# Minibinder mutations against a gammaproteobacterial peptide ABC transporter substrate-binding protein

Target sequence: MISESDWKKFKKIREKALDKFCSLALEDIQEALNKKDADAHSRYLYVYKIVENNDKRLSLIFDDYRRSKARIQLALMVSSDLVDEQDLNVLSDDLQEFIAKNG

Starting binder: SNPAEIASLAEKLKSIVIKNFDKEKILSVLREIKKAGASLDTMVDIAQEMNDEGAFKDLLQMSRLVDYIDEVNQ

The two are predicted to dock like this:
């Protein structure tokens, strides 16, 4: 089970990672809106697809966070390049080893 | 708790996960592990040990097992 110290740090890391994920998704939407090389209906459906695909990925990484799943979710965030290395360096040695093997 | 029984059941759990990740068989074995006196922490440690031994094809499969562990401990 994750330690209380690691859990407190995980919650802060998760908050930053979620903001980064959503910021990147919003950048993709803005880029799609800037392209006006198709009719409005097609552009509308394309933006919907961007949101839909990002929401599925968001759910896999971030939904239902619990102490029992925190290490797994952190590894998924790291493998998605959503976590600053300096935030990982303050975690316990056991958690850092888990992330190095699985992230 | 009965450590020998828990260890035997953990090997059975690992076998099911490797051969065919069957939800109902997994839940059945997890309930036996809990009845043998395993805490939530012990059951999560079993999942971690299985991961260290390469039992899961990916982290999503490990996540599903931990979901079942949480379900049994509700």
């Amino acid at each position: 089970m994750i330690s209380e110290s690691d859990w407190k740090k995980f919650k802060k890391i998760r908050e930053k990672a979620l903001d980064k994920f959503c910021s990147l998704a919003l950048e993709d939407i803005q880029e799609a809106l800037n392209k006006k090389d198709a009719d409005a209906h097609s552009r509308y459906l394309y933006v919907y697809k961007i949101v839909e695909n990002n929401d599925k990925r968001l759910s896999l990484i971030f939904d239902d966070y619990r102490r029992s799943k925190a290490r797994i979710q952190l590894a998924l965030m790291v493998s998605s390049d959503l976590v600053d290395e300096q935030d990982l360096n303050v975690l316990s040695d056991d958690l850092q080893e888990f992330i190095a093997k699985n992230g | 708790s009965n450590p020998a029984e828990i260890a035997s059941l953990a090997e059975k759990l690992k076998s099911i996960v490797i051969k065919n990740f069957d939800k109902e068989k997994i839940l059945s074995v997890l309930r036996e592990i809990k009845k043998a006196g395993a805490s939530l922490d012990t059951m999560v440690d079993i999942a971690q040990e299985m991961n260290d031994e390469g039992a899961f094809k990916d982290l999503l499969q490990m996540s599903r097992l931990v979901d079942y562990i949480d379900e049994v401990n509700q």

All structures and outcomes here are computed predictions, and none has been confirmed by experiment.

## Helix 4 and its surroundings

Is S63Y+D70H predicted to favour or disfavour binding relative to the baseline, the best design so far (here, the starting binder)?

Prediction: It strongly disfavours binding. On binder helix 4, Ser63 hydrogen-bonds to target Lys69, while Asp70 forms a salt bridge with target Arg66 and a hydrogen bond with target Ser68. The variant has no reliable placement on the target. Added bulk at 63 or lost negative charge at 70 could be responsible.

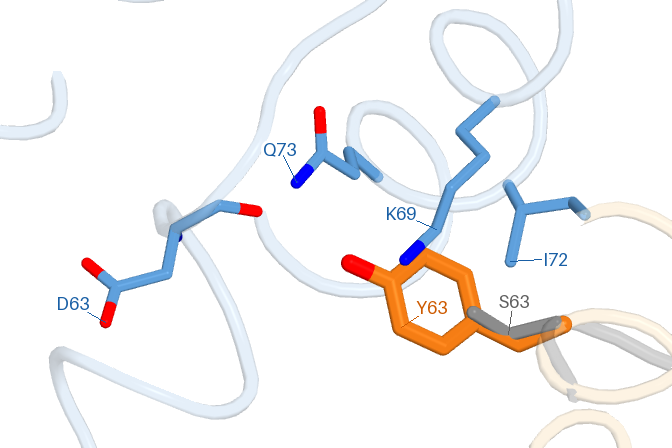
S63Y laid onto the baseline's pose near target Asp63, Lys69, Ile72 and Gln73, with the old side chain gray, the new one orange and target residues blue. The close-ups each come from a single predicted structure, whose polar contacts are dashed; the text goes by what most predictions agree on, which may be fewer bonds.

Is L59F+D70E expected to be deleterious to binding?

Prediction: Yes, severely, and the model cannot settle on a complex. Binder Leu59, also on helix 4, rests against target Ala75, Leu76 and Asn102. Both mutations preserve chemical character but enlarge the side chain, which suggests that fit matters at one or both sites.

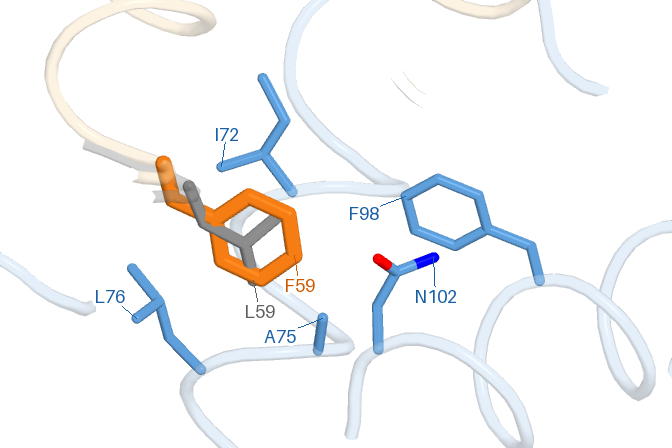
L59F with target Ile72, Ala75, Leu76, Phe98 and Asn102.

Should the V44L+L59V variant retain less predicted affinity than the baseline?

Prediction: Yes, far less, with no dependable binding arrangement. Val44, on binder helix 3, only grazes target Met1, Ser68 and Arg71. Leucine there may crowd the interface, or the shorter valine at 59 may fall short of target Ala75 and Leu76.

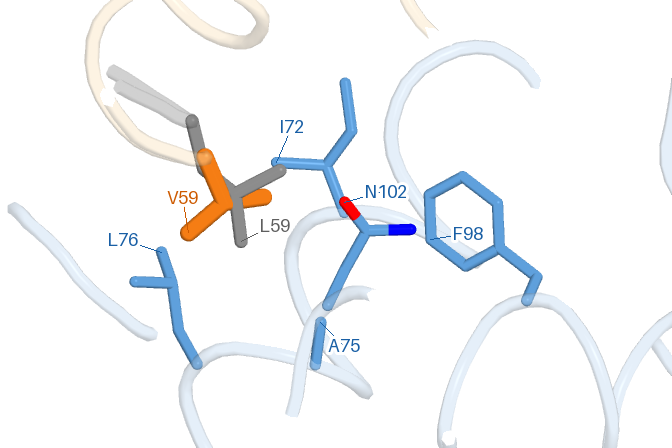
L59V with target Ile72, Ala75, Leu76, Phe98 and Asn102.

Would L59Q+V66R tighten or loosen the modelled grip on the target?

Prediction: Loosen it greatly, leaving the binder's position uncertain. Val66, on binder helix 4, sits against target Ser68, Lys69 and Ile72. Two hydrophobic contact residues become polar at once, and arginine may also be repelled by target Lys69.

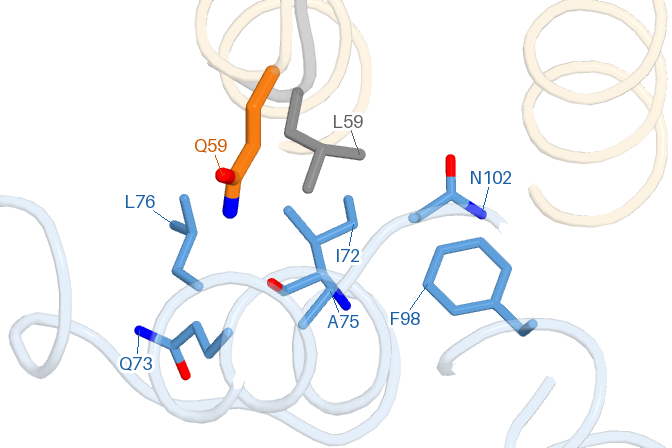
L59Q laid onto the baseline's pose near target Ile72, Ala75, Leu76, Phe98 and Asn102.

## The binder's framework

Is N20G+Y68L predicted to give a better, worse or equivalent binder?

Prediction: A better binder, and it becomes the baseline. Binder position 20 lies in a loop and position 68 on helix 4. Neither touches the target consistently before or after mutation, so their contacts do not explain the gain. An effect on the binder's own fold is possible, but neither mutation can be credited alone.

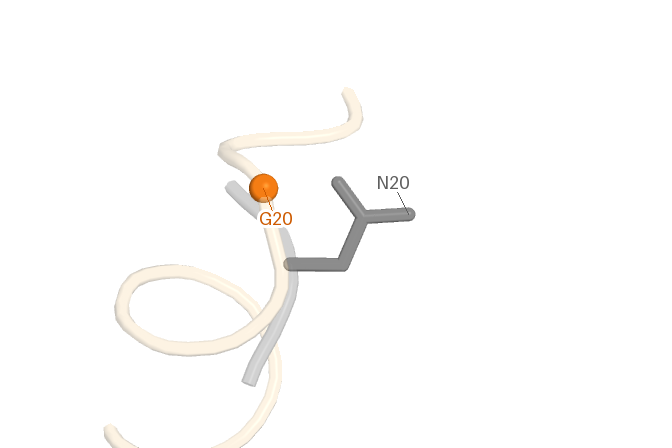
N20G, with no target residue close enough to be drawn.

Is I18E expected to favour or disfavour binding?

Prediction: It does neither, and the baseline keeps Ile18. This position on binder helix 1 makes no lasting target contact as isoleucine or glutamate, which probably explains why it tolerates a new charge.

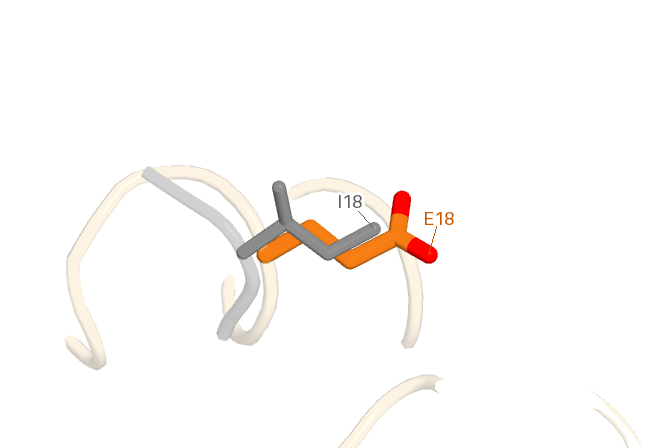
I18E, with no target residue near enough to appear.

## Where helices 3 and 4 meet the target

Is D41H+V44W deleterious to predicted binding?

Prediction: Yes, deleterious. In the current baseline, Asp41 and Val44 on binder helix 3 both lie against target Met1. His41 only brushes that residue, while Trp44 contacts it and target Ser68. Elsewhere, binder Leu40 loses contact with target Met1, binder Gln48 with target Phe98, and binder Val66 with target Ile72. The large tryptophan may prop the surfaces apart, though histidine could contribute.

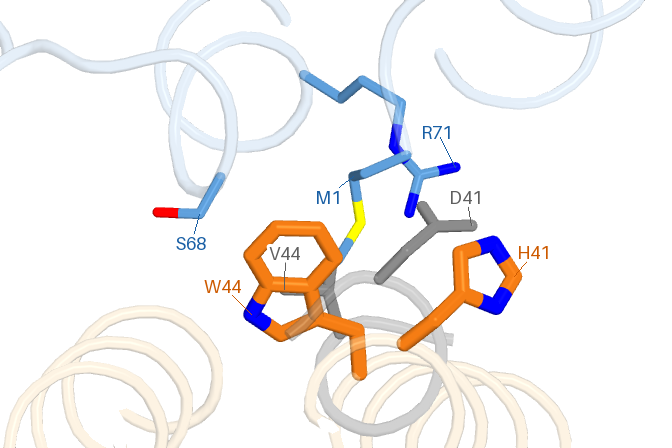
D41H+V44W with target Met1, Ser68 and Arg71.

Does the M62I+S63Y variant retain less computed affinity than the baseline?

Prediction: Yes, much less, and no credible complex emerges. On binder helix 4, flexible Met62 leans on target Ile72, a contact that the shorter, branched isoleucine may not reproduce. Tyrosine again replaces the serine that bonds to target Lys69. Both variants carrying S63Y fare very poorly, but each has a second mutation.

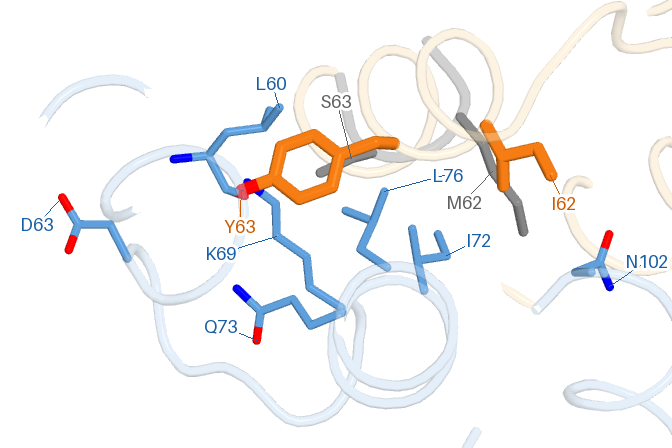
M62I+S63Y near target Leu60, Asp63, Lys69, Ile72, Gln73 and Leu76.

Would Q48F be expected to tighten or loosen the grip?

Prediction: Tighten it greatly, and this variant becomes the baseline. Gln48, on binder helix 3, hydrogen-bonds to target Arg71 and touches target Phe98. Phenylalanine gives up that bond but nestles against target Arg71, Ile72 and Phe98. Its ring probably suits a hydrophobic patch formed by the isoleucine, the phenylalanine and the arginine's carbon stem. The gain comes even though binder Ser63 also loses its hydrogen bond to target Lys69.

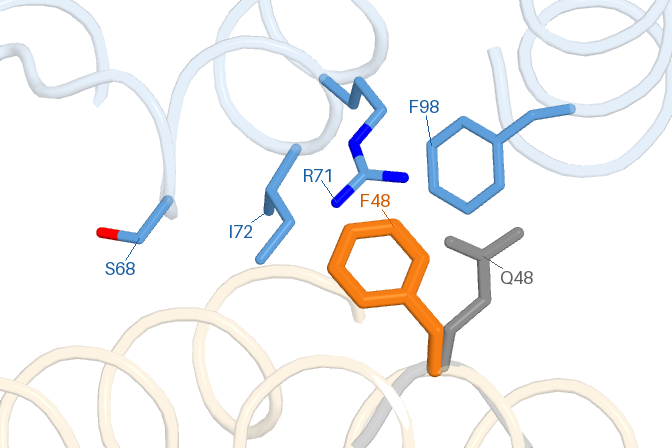
Q48F with target Ser68, Arg71, Ile72 and Phe98.

How does F48W come out in the model: better binder, worse binder or equivalent?

Prediction: A far worse binder, so Phe48 stays. Tryptophan touches the same target residues, Arg71, Ile72 and Phe98. Binder Asp52 gains a salt bridge to target Lys101, binder Asp41 packs against target Met1, and binder Ser63 regains its bond to target Lys69. However, binder Leu59 loses contact with target Asn102. These changes do not clearly explain so large a drop, though the bigger ring may shift the binder's seating.

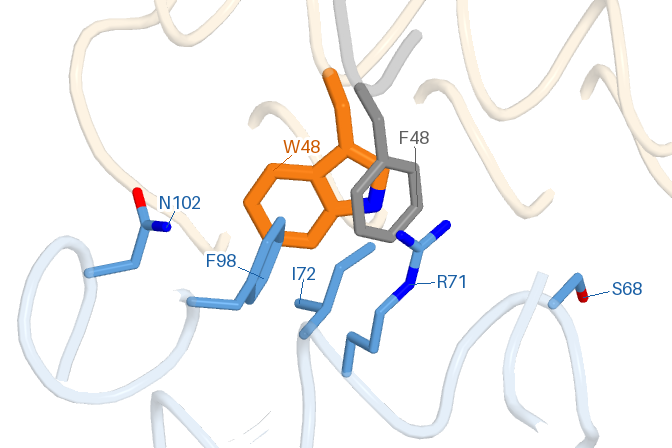
F48W with target Ser68, Arg71, Ile72, Phe98 and Asn102.

Does D41L+L59Q favour or disfavour modelled binding?

Prediction: It heavily disfavours binding, and the binder has no trustworthy docking position. Binder Asp41 now hydrogen-bonds to the backbone of target Met1, which a leucine side chain cannot do. Binder Leu59 now touches target Ile72 as well as Ala75, Leu76 and Asn102, a largely nonpolar setting that probably suits glutamine poorly. Either change could account for the result.

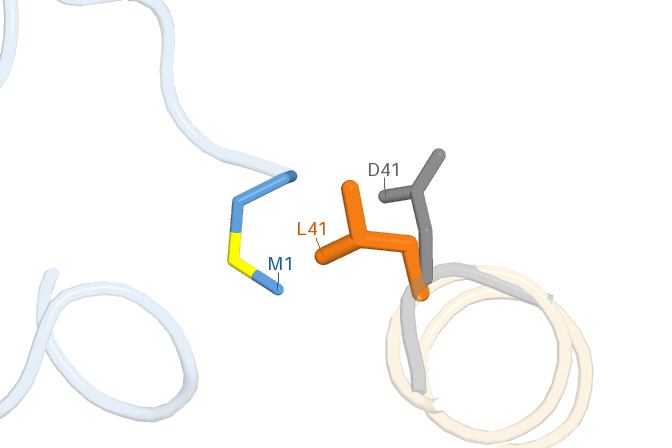
D41L laid onto the baseline's pose beside target Met1.

## The surface facing target Asn102

Is N51K predicted to be deleterious to binding?

Prediction: Yes, deleterious. Asn51, on binder helix 3, hydrogen-bonds to target Asn102. Lysine makes that bond too, and the bond from binder Ser63 to target Lys69 returns, so the contacts reveal no obvious loss. A long, flexible side chain may simply fit less well than a compact amide.

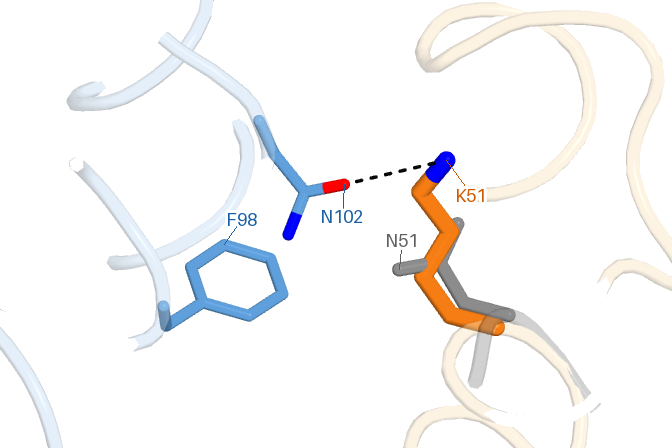
N51K with target Phe98 and Asn102.

Is the N51Y variant expected to retain less affinity than the baseline?

Prediction: Yes, it retains less, and Asn51 is kept. Tyrosine preserves the hydrogen bond to target Asn102 and adds packing against that residue and target Phe98. Since lysine and tyrosine both keep the bond yet do worse, the site appears to prefer a small partner.

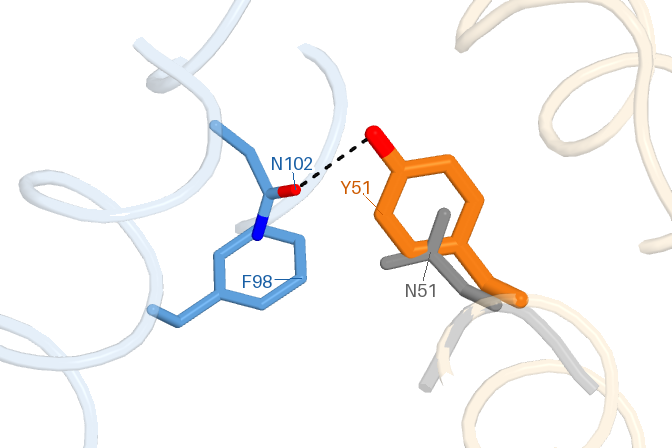
N51Y with target Phe98 and Asn102.

## The surface facing target Ser68 and Ile72

Would F48K+V66Q tighten or loosen the predicted grip?

Prediction: Loosen it sharply, with no convincing bound arrangement. Binder Phe48 and Val66 both touch target Ile72, so the variant replaces two of its hydrophobic partners with polar ones. Lysine at 48 would also bring positive charge near target Arg71. The individual costs cannot be separated.

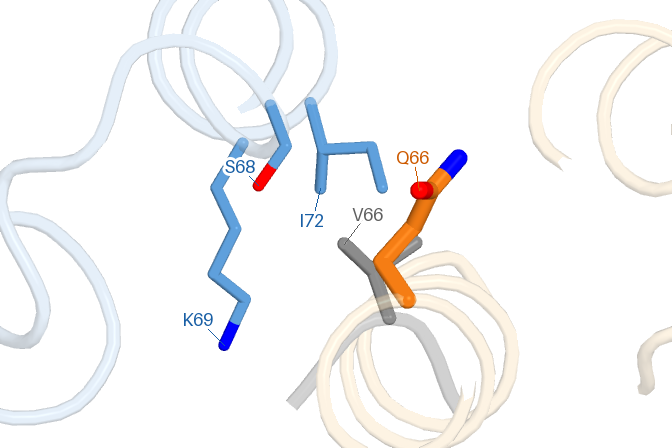
V66Q with target Ser68, Lys69 and Ile72.

Does L60M+V66Y give a better, worse or equivalent binder in the model?

Prediction: A much worse binder, whose placement is unresolved. On helix 4, binder Leu60 contacts the target's own Leu60 and Leu76. Methionine is a fairly mild replacement, whereas tyrosine is far larger than the valine lodged against target Ser68, Lys69 and Ile72. Crowding at 66 is a plausible but unproven cause.

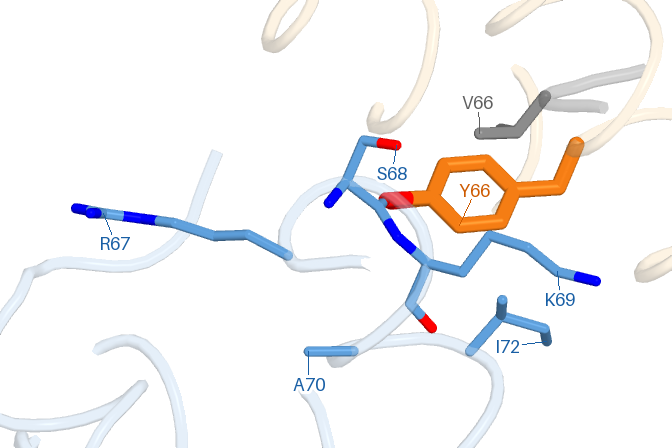
V66Y with target Arg67, Ser68, Lys69, Ala70 and Ile72.

Is F48L+D70Y expected to favour or disfavour binding?

Prediction: It strongly disfavours binding, and the model offers no firm complex. Leucine at binder position 48 may cover target Arg71, Ile72 and Phe98 less fully than phenylalanine. Tyrosine at binder position 70 cannot form aspartate's salt bridge with target Arg66 and may disturb the hydrogen bond to target Ser68. Either or both could matter.

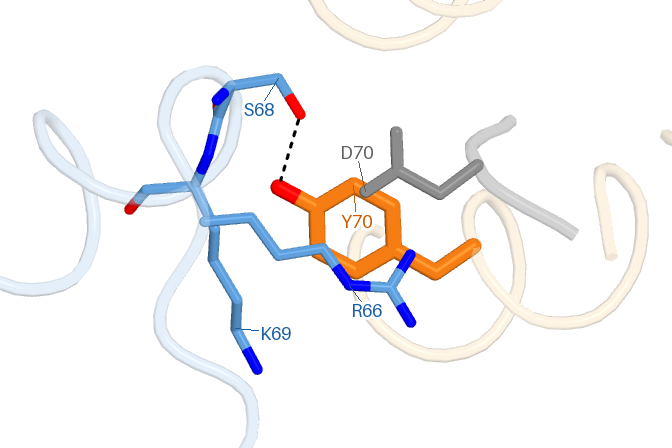
D70Y with target Arg66, Ser68 and Lys69.

## What the predictions favour for this target

The best design overall carries N20G+Q48F+Y68L. It is predicted to bind far better than the starting binder, and its interface is modelled with confidence.

Final binder: SNPAEIASLAEKLKSIVIKGFDKEKILSVLREIKKAGASLDTMVDIAFEMNDEGAFKDLLQMSRLVDLIDEVNQ

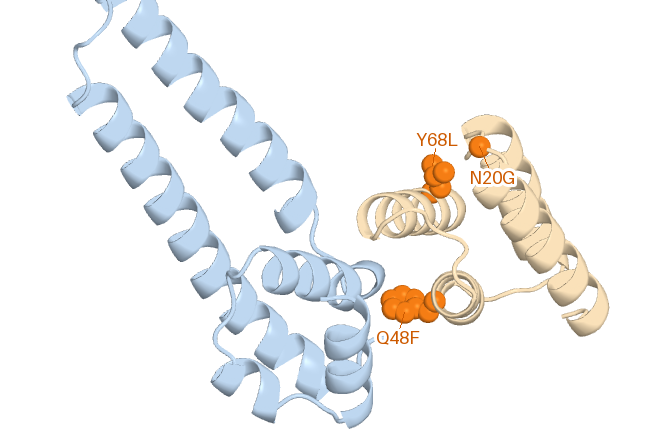
The whole final complex, with the target pale blue, the binder pale orange and the side chains that differ from the start as orange spheres.

The predictions favour a closely fitted hydrophobic centre around target Ile72. The clearest preference is for phenylalanine at binder position 48, against target Arg71, Ile72 and Phe98. Glutamine and the larger tryptophan both do far worse there. Binder Leu59, Met62 and Val66 complete the cover of target Ile72, while binder Leu59 and Leu60 meet target Leu76. Keeping these nonpolar and at their present sizes is the safest reading, although they are mutated only in pairs.

Around that centre, the favoured design uses short polar side chains. Binder Asn51 bonds to target Asn102, where lysine and tyrosine do worse. Binder Asp67 pairs with target Arg66 and Lys69, and binder Asp70 with target Arg66 and Ser68. Target Met1 is held by a backbone hydrogen bond from binder Asp41 and by nonpolar contacts from binder Leu40 and Val44. Off the interface, binder Gly20 and Leu68 are favoured as a pair.

The predictions argue against polar residues in the hydrophobic centre and oversized side chains at binder positions 48 and 51. Paired mutations also suggest avoiding extra bulk at 44, 63, 66 and 70. Additional contacts alone are a poor guide, since Trp48 and Tyr51 both bring new ones while lowering predicted binding.